# Reshaping a nanobody against bacterial phosphoribosylglycinamide formyltransferase

The nanobody covers a patch of helices and adjoining loops on bacterial phosphoribosylglycinamide formyltransferase, where exposed aromatic and aliphatic side chains lie among charged ones.

Target sequence: MIFLMEREIKLETDNLASQIKYLAALDGFTVTKVKEKVNKKYQKTDSNRNLSNKFRNKTLRVSELVELLDILDYDIYIHKR

Starting nanobody: QVQLQESGGGLVQAGGSLRLSCAASGRTISDFIMGWYRQAPGKEREFVATIGEGDRTNYADSVKGRFTISRDNAKNTVYLQMNSLKPEDTAVYYCAALDLARLDDFDDDDVPMDYWGQGTQVTVSS

In silico complex, binder last:
């Protein structure tokens, strides 16, 4: 039996906010709820408004993206073309 | 912009099955993530299932293996097949839609969907 990779998603700089909201909604979460879960797991206190501003201004840190995706049960891989 | 109308609710014995339908009008359901939520008396509304692009589905743990969400784009209708029903499935079931064109709107509330139906009652007797 062959284990297949989970579905891969190509992250896009101009659509990252939409991609995250889409994945959250598939799990029945608002982005606010995902951020609450991040704050609890990673012991953070910053607000969802700050998150929205980071997406809008393209200032989200890679570590923050990894944390959001972790709550949504995604890992990040680097694929050489 | 989109109107959602649920049907198919009713009274059923534990172990039975029901199929809920959600007819959409005004816009095509392919423009949305479609979902089902439910609310029992005295409880918060909870997620049941979603269907997104490519007919990808997700389910709450409490219904996995018993409930199936599907859609028919030609009929502009979403379905929830509910099998092996339990008394704890008793609730008002709501069809809901999230507009794929508004995915970058990060409003700070606990309302996960843009549009909601009026709900249909499902009652599971012991």
């Amino acid at each position: 039996m062959i284990f297949l990779m989970e579905r891969e998603i190509k992250l896009e700089t101009d659509n990252l906010a939409s991609q995250i909201k889409y994945l959250a909604a598939l799990d029945g979460f608002t982005v606010t709820k995902v951020k609450e879960k991040v704050n609890k797991k990673y012991q953070k206190t910053d607000s969802n408004r700050n998150l929205s501003n980071k997406f809008r201004n393209k200032t989200l840190r890679v570590s923050e993206l990894v944390e959001l995706l972790d709550i949504l049960d995604y890992d990040i891989y680097i694929h050489k073309r | 912009q989109v109107q959602l109308q649920e049907s198919g609710g009713g009274l059923v014995q534990a172990g039975g099955s029901l199929r809920l339908s959600c007819a959409a009008s005004g816009r095509t359901i392919s423009d949305f993530i479609m979902g089902w939520y439910r609310q029992a008396p005295g409880k918060e509304r909870e997620f049941v299932a979603t269907i997104g692009e490519g007919d990808r589905t997700n389910y709450a743990d409490s219904v996995k293996g018993r409930f199936t969400i599907s859609r028919d784009n030609a009929k502009n209708t979403v379905y929830l097949q509910m099998n092996s029903l339990k008394p704890e499935d008793t609730a008002v079931y709501y069809c809901a839609a999230l507009d794929l064109a508004r995915l970058d709107d990060f409003d700070d509330d606990d309302v996960p969907m843009d549009y909601w139906g009026q709900g249909t009652q499902v009652t599971v007797s012991s």

All structures and outcomes here are computed, so read every effect on binding as a prediction. Numbering runs sequentially along each chain, not by an antibody scheme.

Initially, the binder's CDR1 and CDR2 loops meet target Tyr22, with CDR2 extending to Leu26, Asp27 and Arg7. CDR3 covers target Lys21 and Tyr22 and reaches Phe55. Each round makes swaps in the current lead, the best nanobody so far, and is judged against it.

## Round 1: E53D and D110T

Swapping in E53D and D110T leaves the modelled interface about level. In CDR2, the shorter Asp53 keeps both the packing and the backbone hydrogen bond to target Tyr22. CDR3 position 110 only grazes target Thr30 either way. Neither swap is kept.

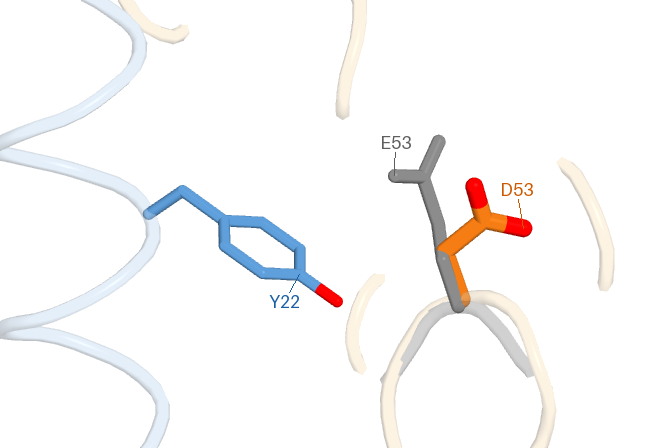
E53D beside target Tyr22, with the old side chain gray, the new one orange and the target blue. These views use one predicted model apiece and draw its polar contacts as dashes; the description keeps to bonds found in a majority of the models.

## Round 2: R56K, D105S and D108G

The calculation is indifferent to R56K, D105S and D108G, so the lead stands. Lys56 in CDR2 leaves target Arg7, shedding a like-charge encounter along with its packing. In CDR3, Ser105 preserves the backbone bond to target Lys21, and position 108 still has no lasting partner.

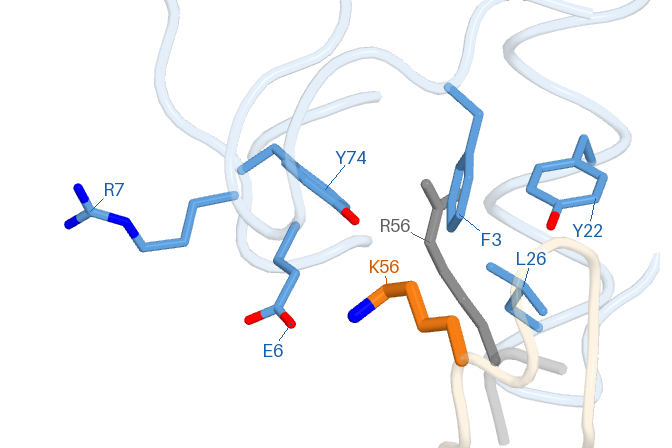
R56K with nearby target residues, including Glu6, Arg7 and Leu26.

## Round 3: T50I, G52Q and L103K

Together, T50I, G52Q and L103K make little predicted difference and are dropped. The pose shifts: in CDR2, Ile50 loses threonine's hydrogen bond to the target Leu26 backbone, while Gln52 gains one to target Tyr22. Lys103 in CDR3 gives up leucine's packing against target Ser18, Lys21 and Tyr22. Gains and losses may cancel.

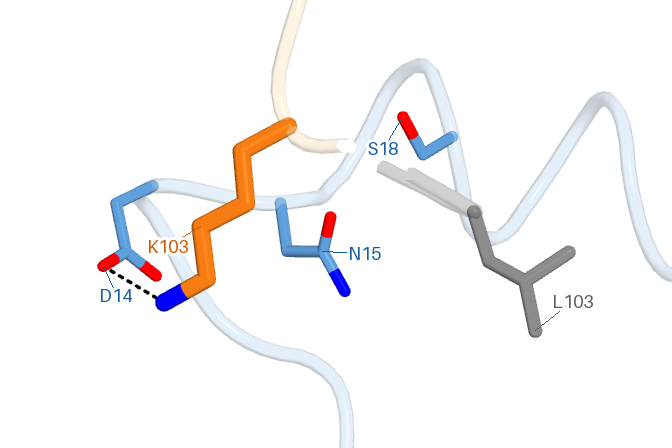
L103K near target Asp14, Asn15 and Ser18, with the old binder laid onto the new pose.

## Round 4: N58R and D108R

With N58R and D108R, the modelled interface improves. In CDR2, Asn58 rests against target Leu26 and hydrogen-bonds to Asp27. The longer, positive arginine keeps that packing, forms a salt bridge with target Asp27 and hydrogen-bonds to Tyr74.

In CDR3, previously unengaged position 108 makes a backbone bond to target Lys21, and binder Asp109 pairs with the backbone of target Val31 and Thr32. The salt bridge is a plausible cause, but neither swap is isolated here. Both enter the current lead.

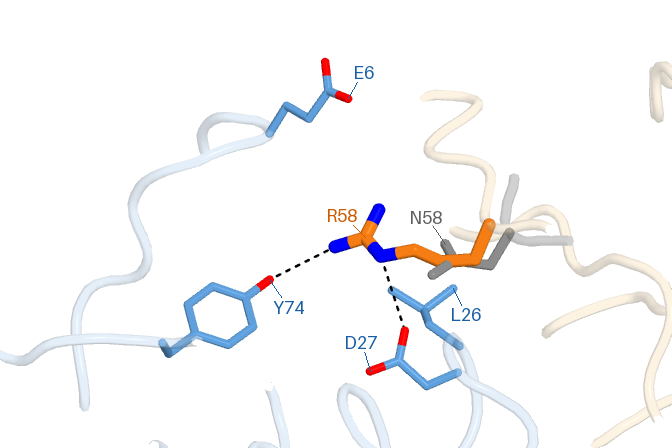
N58R among target Glu6, Leu26, Asp27 and Tyr74.

## Round 5: L100Q and P112Q

The CDR3 pair L100Q and P112Q is strongly disfavored by the calculation and discarded. In the lead, Leu100 lies against target Tyr22 and Pro112 against target Thr30. The variant cannot be placed reliably, so lost nonpolar packing and lost proline rigidity are only possible explanations.

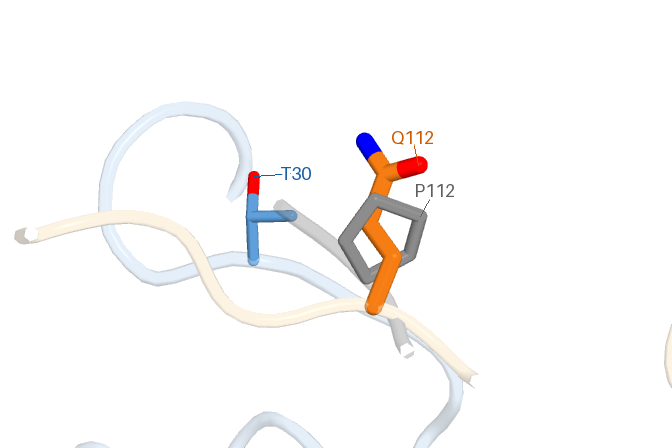
P112Q with target Thr30.

## Round 6: T50Y and G54L

After T50Y and G54L in CDR2, the modelled interface deteriorates sharply, leaving no trustworthy pose. Tyrosine may be too large where Thr50 touches target Leu26 and bonds to its backbone. Gly54 has no regular partner but could help the loop turn. The lead is unchanged.

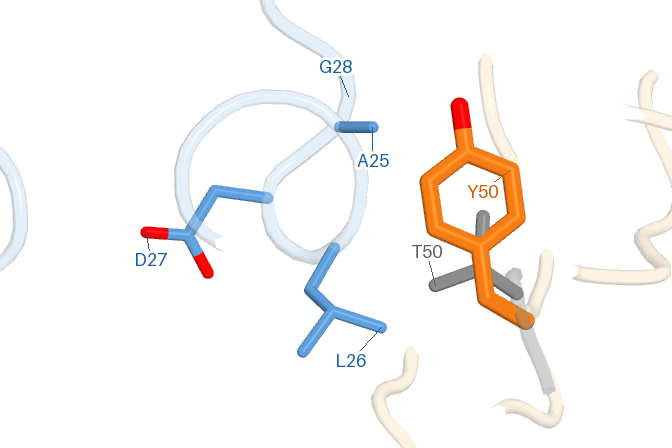
T50Y beside target Ala25, Leu26, Asp27 and Gly28.

## Round 7: L103T and D104E

The calculation disfavors L103T and D104E in CDR3, and neither is retained. Leu103 spans target Ser18, Lys21 and Tyr22, whereas the smaller threonine reaches only Ser18, albeit with a hydrogen bond. Glu104 loses aspartate's backbone bond to that serine. Reduced coverage of the helix may contribute.

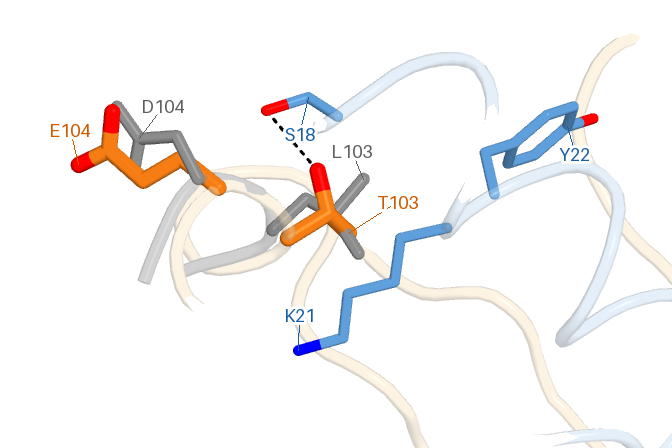
L103T and D104E facing target Ser18, Lys21 and Tyr22.

## Round 8: I33L, F106L and D109S

The combination of I33L, F106L and D109S is favored by the calculation. In CDR1, Ile33 touches target Tyr22, while leucine, branching farther from the backbone, also reaches Ala25 and Leu26.

In CDR3, Leu106 keeps target Ala17 and Phe55 and trades target Arg56 for Lys21 and Val31. Ser109 gives up aspartate's hydrogen bonds to target Val31, Thr32 and Ser52. Better nonpolar fit may outweigh that loss, though the credit cannot be divided. All three swaps carry forward.

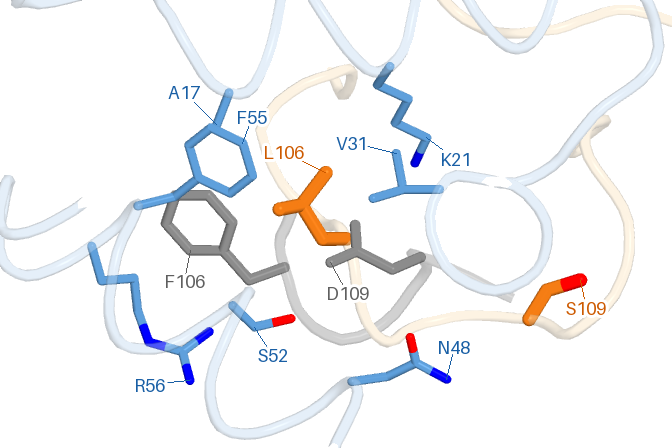
F106L and D109S amid target residues including Ala17, Lys21, Val31 and Phe55.

## Round 9: L33F, R58Y and L106I

Introducing L33F, R58Y and L106I makes the modelled interface deteriorate severely, and the lead stays. No dependable pose emerges. Tyrosine cannot reproduce Arg58's salt bridge to target Asp27, Phe33 may crowd the helix, and Ile106 may fit differently near target Phe55. Any of these could be responsible.

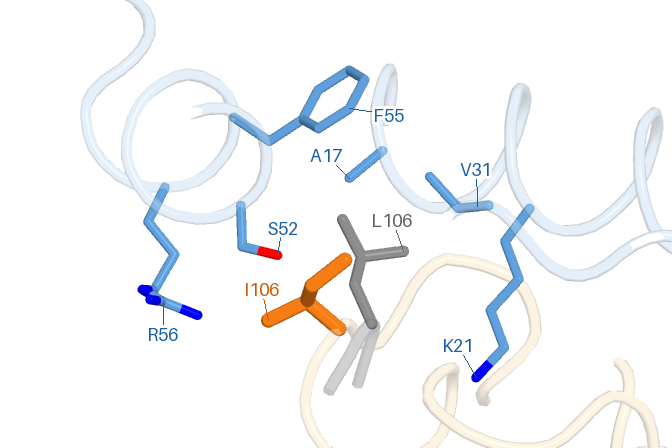
L106I near target Lys21, Val31 and Phe55, with the variant laid onto the earlier pose.

## Round 10: L33F, G52L and D110S

L33F, G52L and D110S are heavily disfavored and set aside. The variant's placement is uncertain, but Phe33 and Leu52 both add bulk where the lead faces target Tyr22, whereas Asp110 merely brushes target Thr30. L33F recurs from the previous round, making it suspect without proving it harmful.

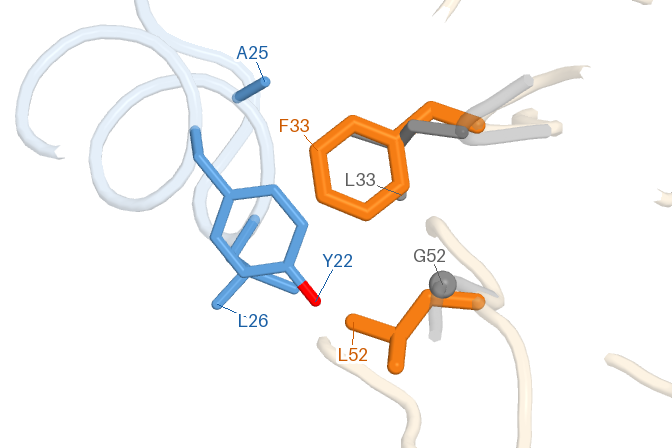
L33F and G52L beside target Tyr22, Ala25 and Leu26.

## Round 11: S30T

On its own, S30T is neutral in the calculation and is not adopted. Neither serine nor threonine at this CDR1 position engages the target consistently, so the added methyl group probably has nothing to rest against.

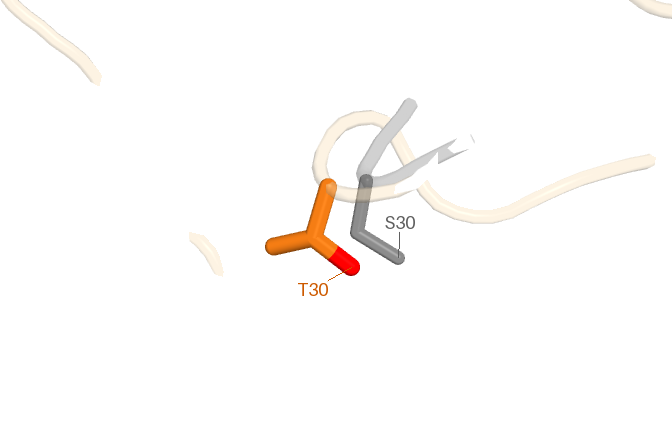
S30T, with no target residue close enough to draw.

## Round 12: S109G and V111G

The modelled interface holds steady with S109G and V111G, which are not kept. Both original CDR3 residues only skim target Thr30, and Gly109 loses even that. Binder Pro112 also loses packing against target Ala25 and Phe29, at no evident overall cost.

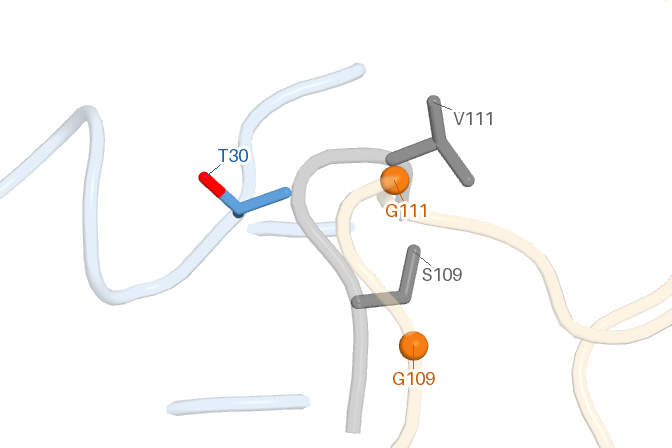
V111G and S109G near target Thr30.

## Round 13: V111Y

The single swap V111Y improves the modelled interface and joins the current lead. Tyrosine, like valine, makes only glancing contact with target Thr30, so the contacts do not explain the gain. The ring might support the shape of CDR3, but that is conjecture.

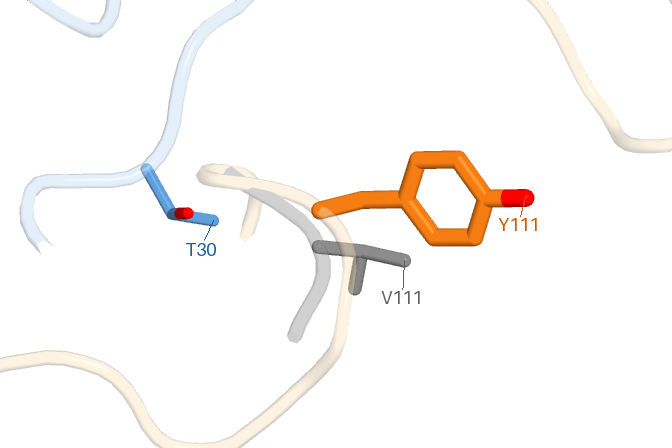
V111Y next to target Thr30.

## Round 14: D104K and S109K

Adding lysines to CDR3 through D104K and S109K is disfavored, so the lead remains. Lys104 retains the backbone bond to target Ser18, while Lys109 leaves target Thr30. Binder Leu103 and Asp105 lose their contacts with target Lys21, although binder Asp107 gains a salt bridge to target Arg56. Extra positive charge may sit poorly near that target lysine.

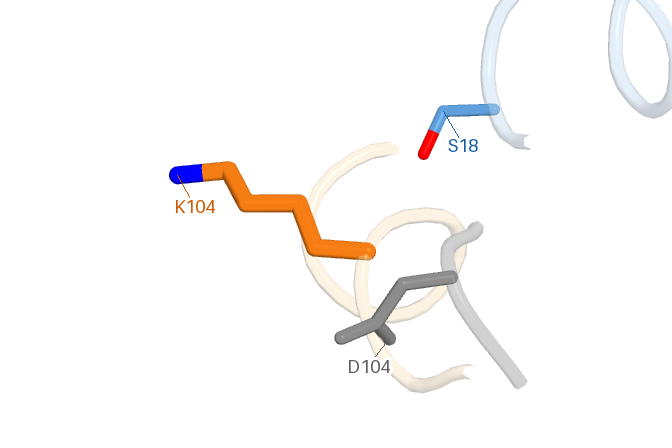
D104K beside target Ser18.

## Round 15: G52F and D110Y

G52F and D110Y bring no clear predicted change and are left behind. Phe52 gains packing against target Leu26, but binder Leu33 and Glu53 lose contacts with target Tyr22, suggesting an even trade. Position 110 stays at the fringe of target Thr30.

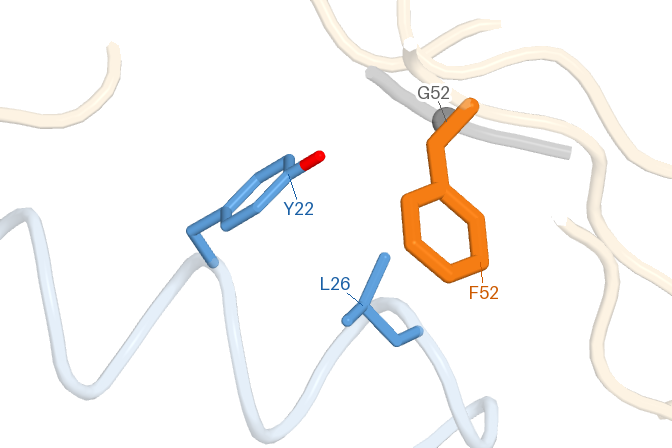
G52F with target Tyr22 and Leu26.

## Round 16: R108D

The reversion R108D comes out about even, and Arg108 stays. Arginine has no persistent partner in this lead, while aspartate hydrogen-bonds to target Thr32. This tolerance hints that N58R mattered more in round 4, although the surrounding loop has since changed.

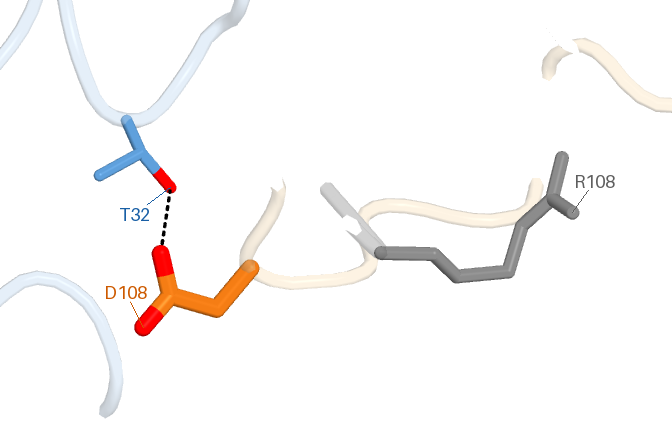
R108D near target Thr32, with the old binder laid onto the new pose.

## Round 17: G54N, R56Y and D110P

The calculation neither favors nor disfavors G54N, R56Y and D110P, and none is kept. Tyr56 exchanges the like-charge contact with target Arg7 for packing against Glu6 and Leu26. Perhaps offsetting this, binder Arg58 loses target Tyr74, and binder Leu106 loses target Lys21 and Phe55. Asn54 and Pro110 remain peripheral.

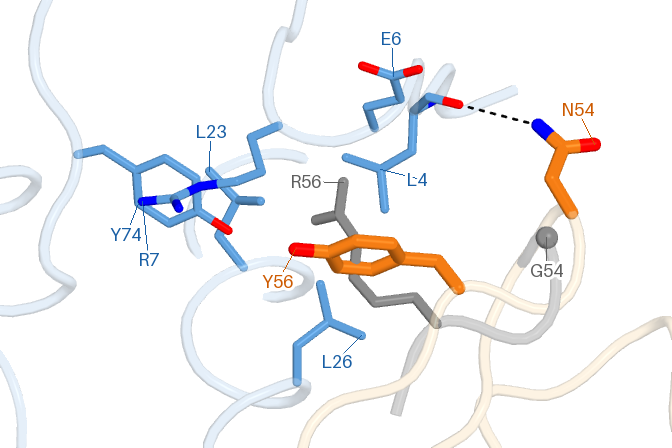
R56Y and G54N with target residues including Glu6, Arg7, Leu26 and Tyr74.

## The resulting nanobody

The best design carries I33L, N58R, F106L, D108R, D109S and V111Y. The calculation favors it greatly over the start and predicts its interface with confidence.

Final sequence: QVQLQESGGGLVQAGGSLRLSCAASGRTISDFLMGWYRQAPGKEREFVATIGEGDRTRYADSVKGRFTISRDNAKNTVYLQMNSLKPEDTAVYYCAALDLARLDDLDRSDYPMDYWGQGTQVTVSS

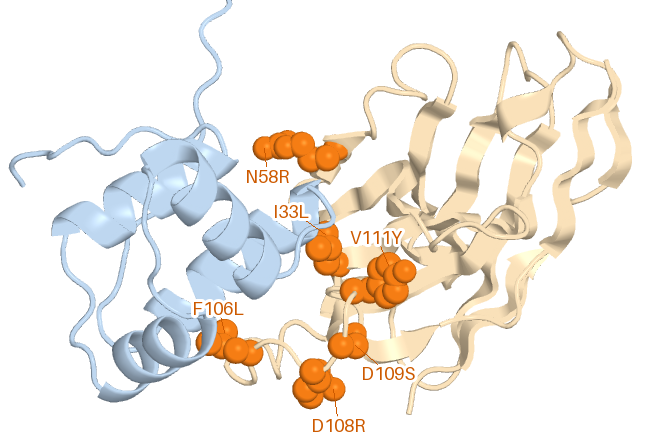
The final complex, with the target pale blue, the binder pale orange and side chains that differ from the start as orange spheres.

## What this target wants from a binder

The predictions favor aliphatic coverage of the target's helices. Binder Leu33 covers target Tyr22, Ala25 and Leu26, binder Leu100 and Leu103 also meet Tyr22, and binder Leu106 lies against target Lys21, Ser52 and Phe55. The binder's framework Phe47 and CDR3 Pro112 cover the stretch around target Gly28.

The favored polar arrangement has a long, positive side chain at binder position 58, reaching target Asp27 and Tyr74, and a small hydroxyl-bearing one at 50. In CDR3, Asp104, Asp105 and Asp107 supply hydrogen bonds. Tyrosine is preferred to valine at 111, for reasons that remain unclear.

The calculations tolerate varied residues at binder positions 56 and 108. They caution against combinations that put glutamine at 100 and 112, aromatic bulk at 33 or 50, or lysine at 104 and 109, though each warning comes from swaps made together.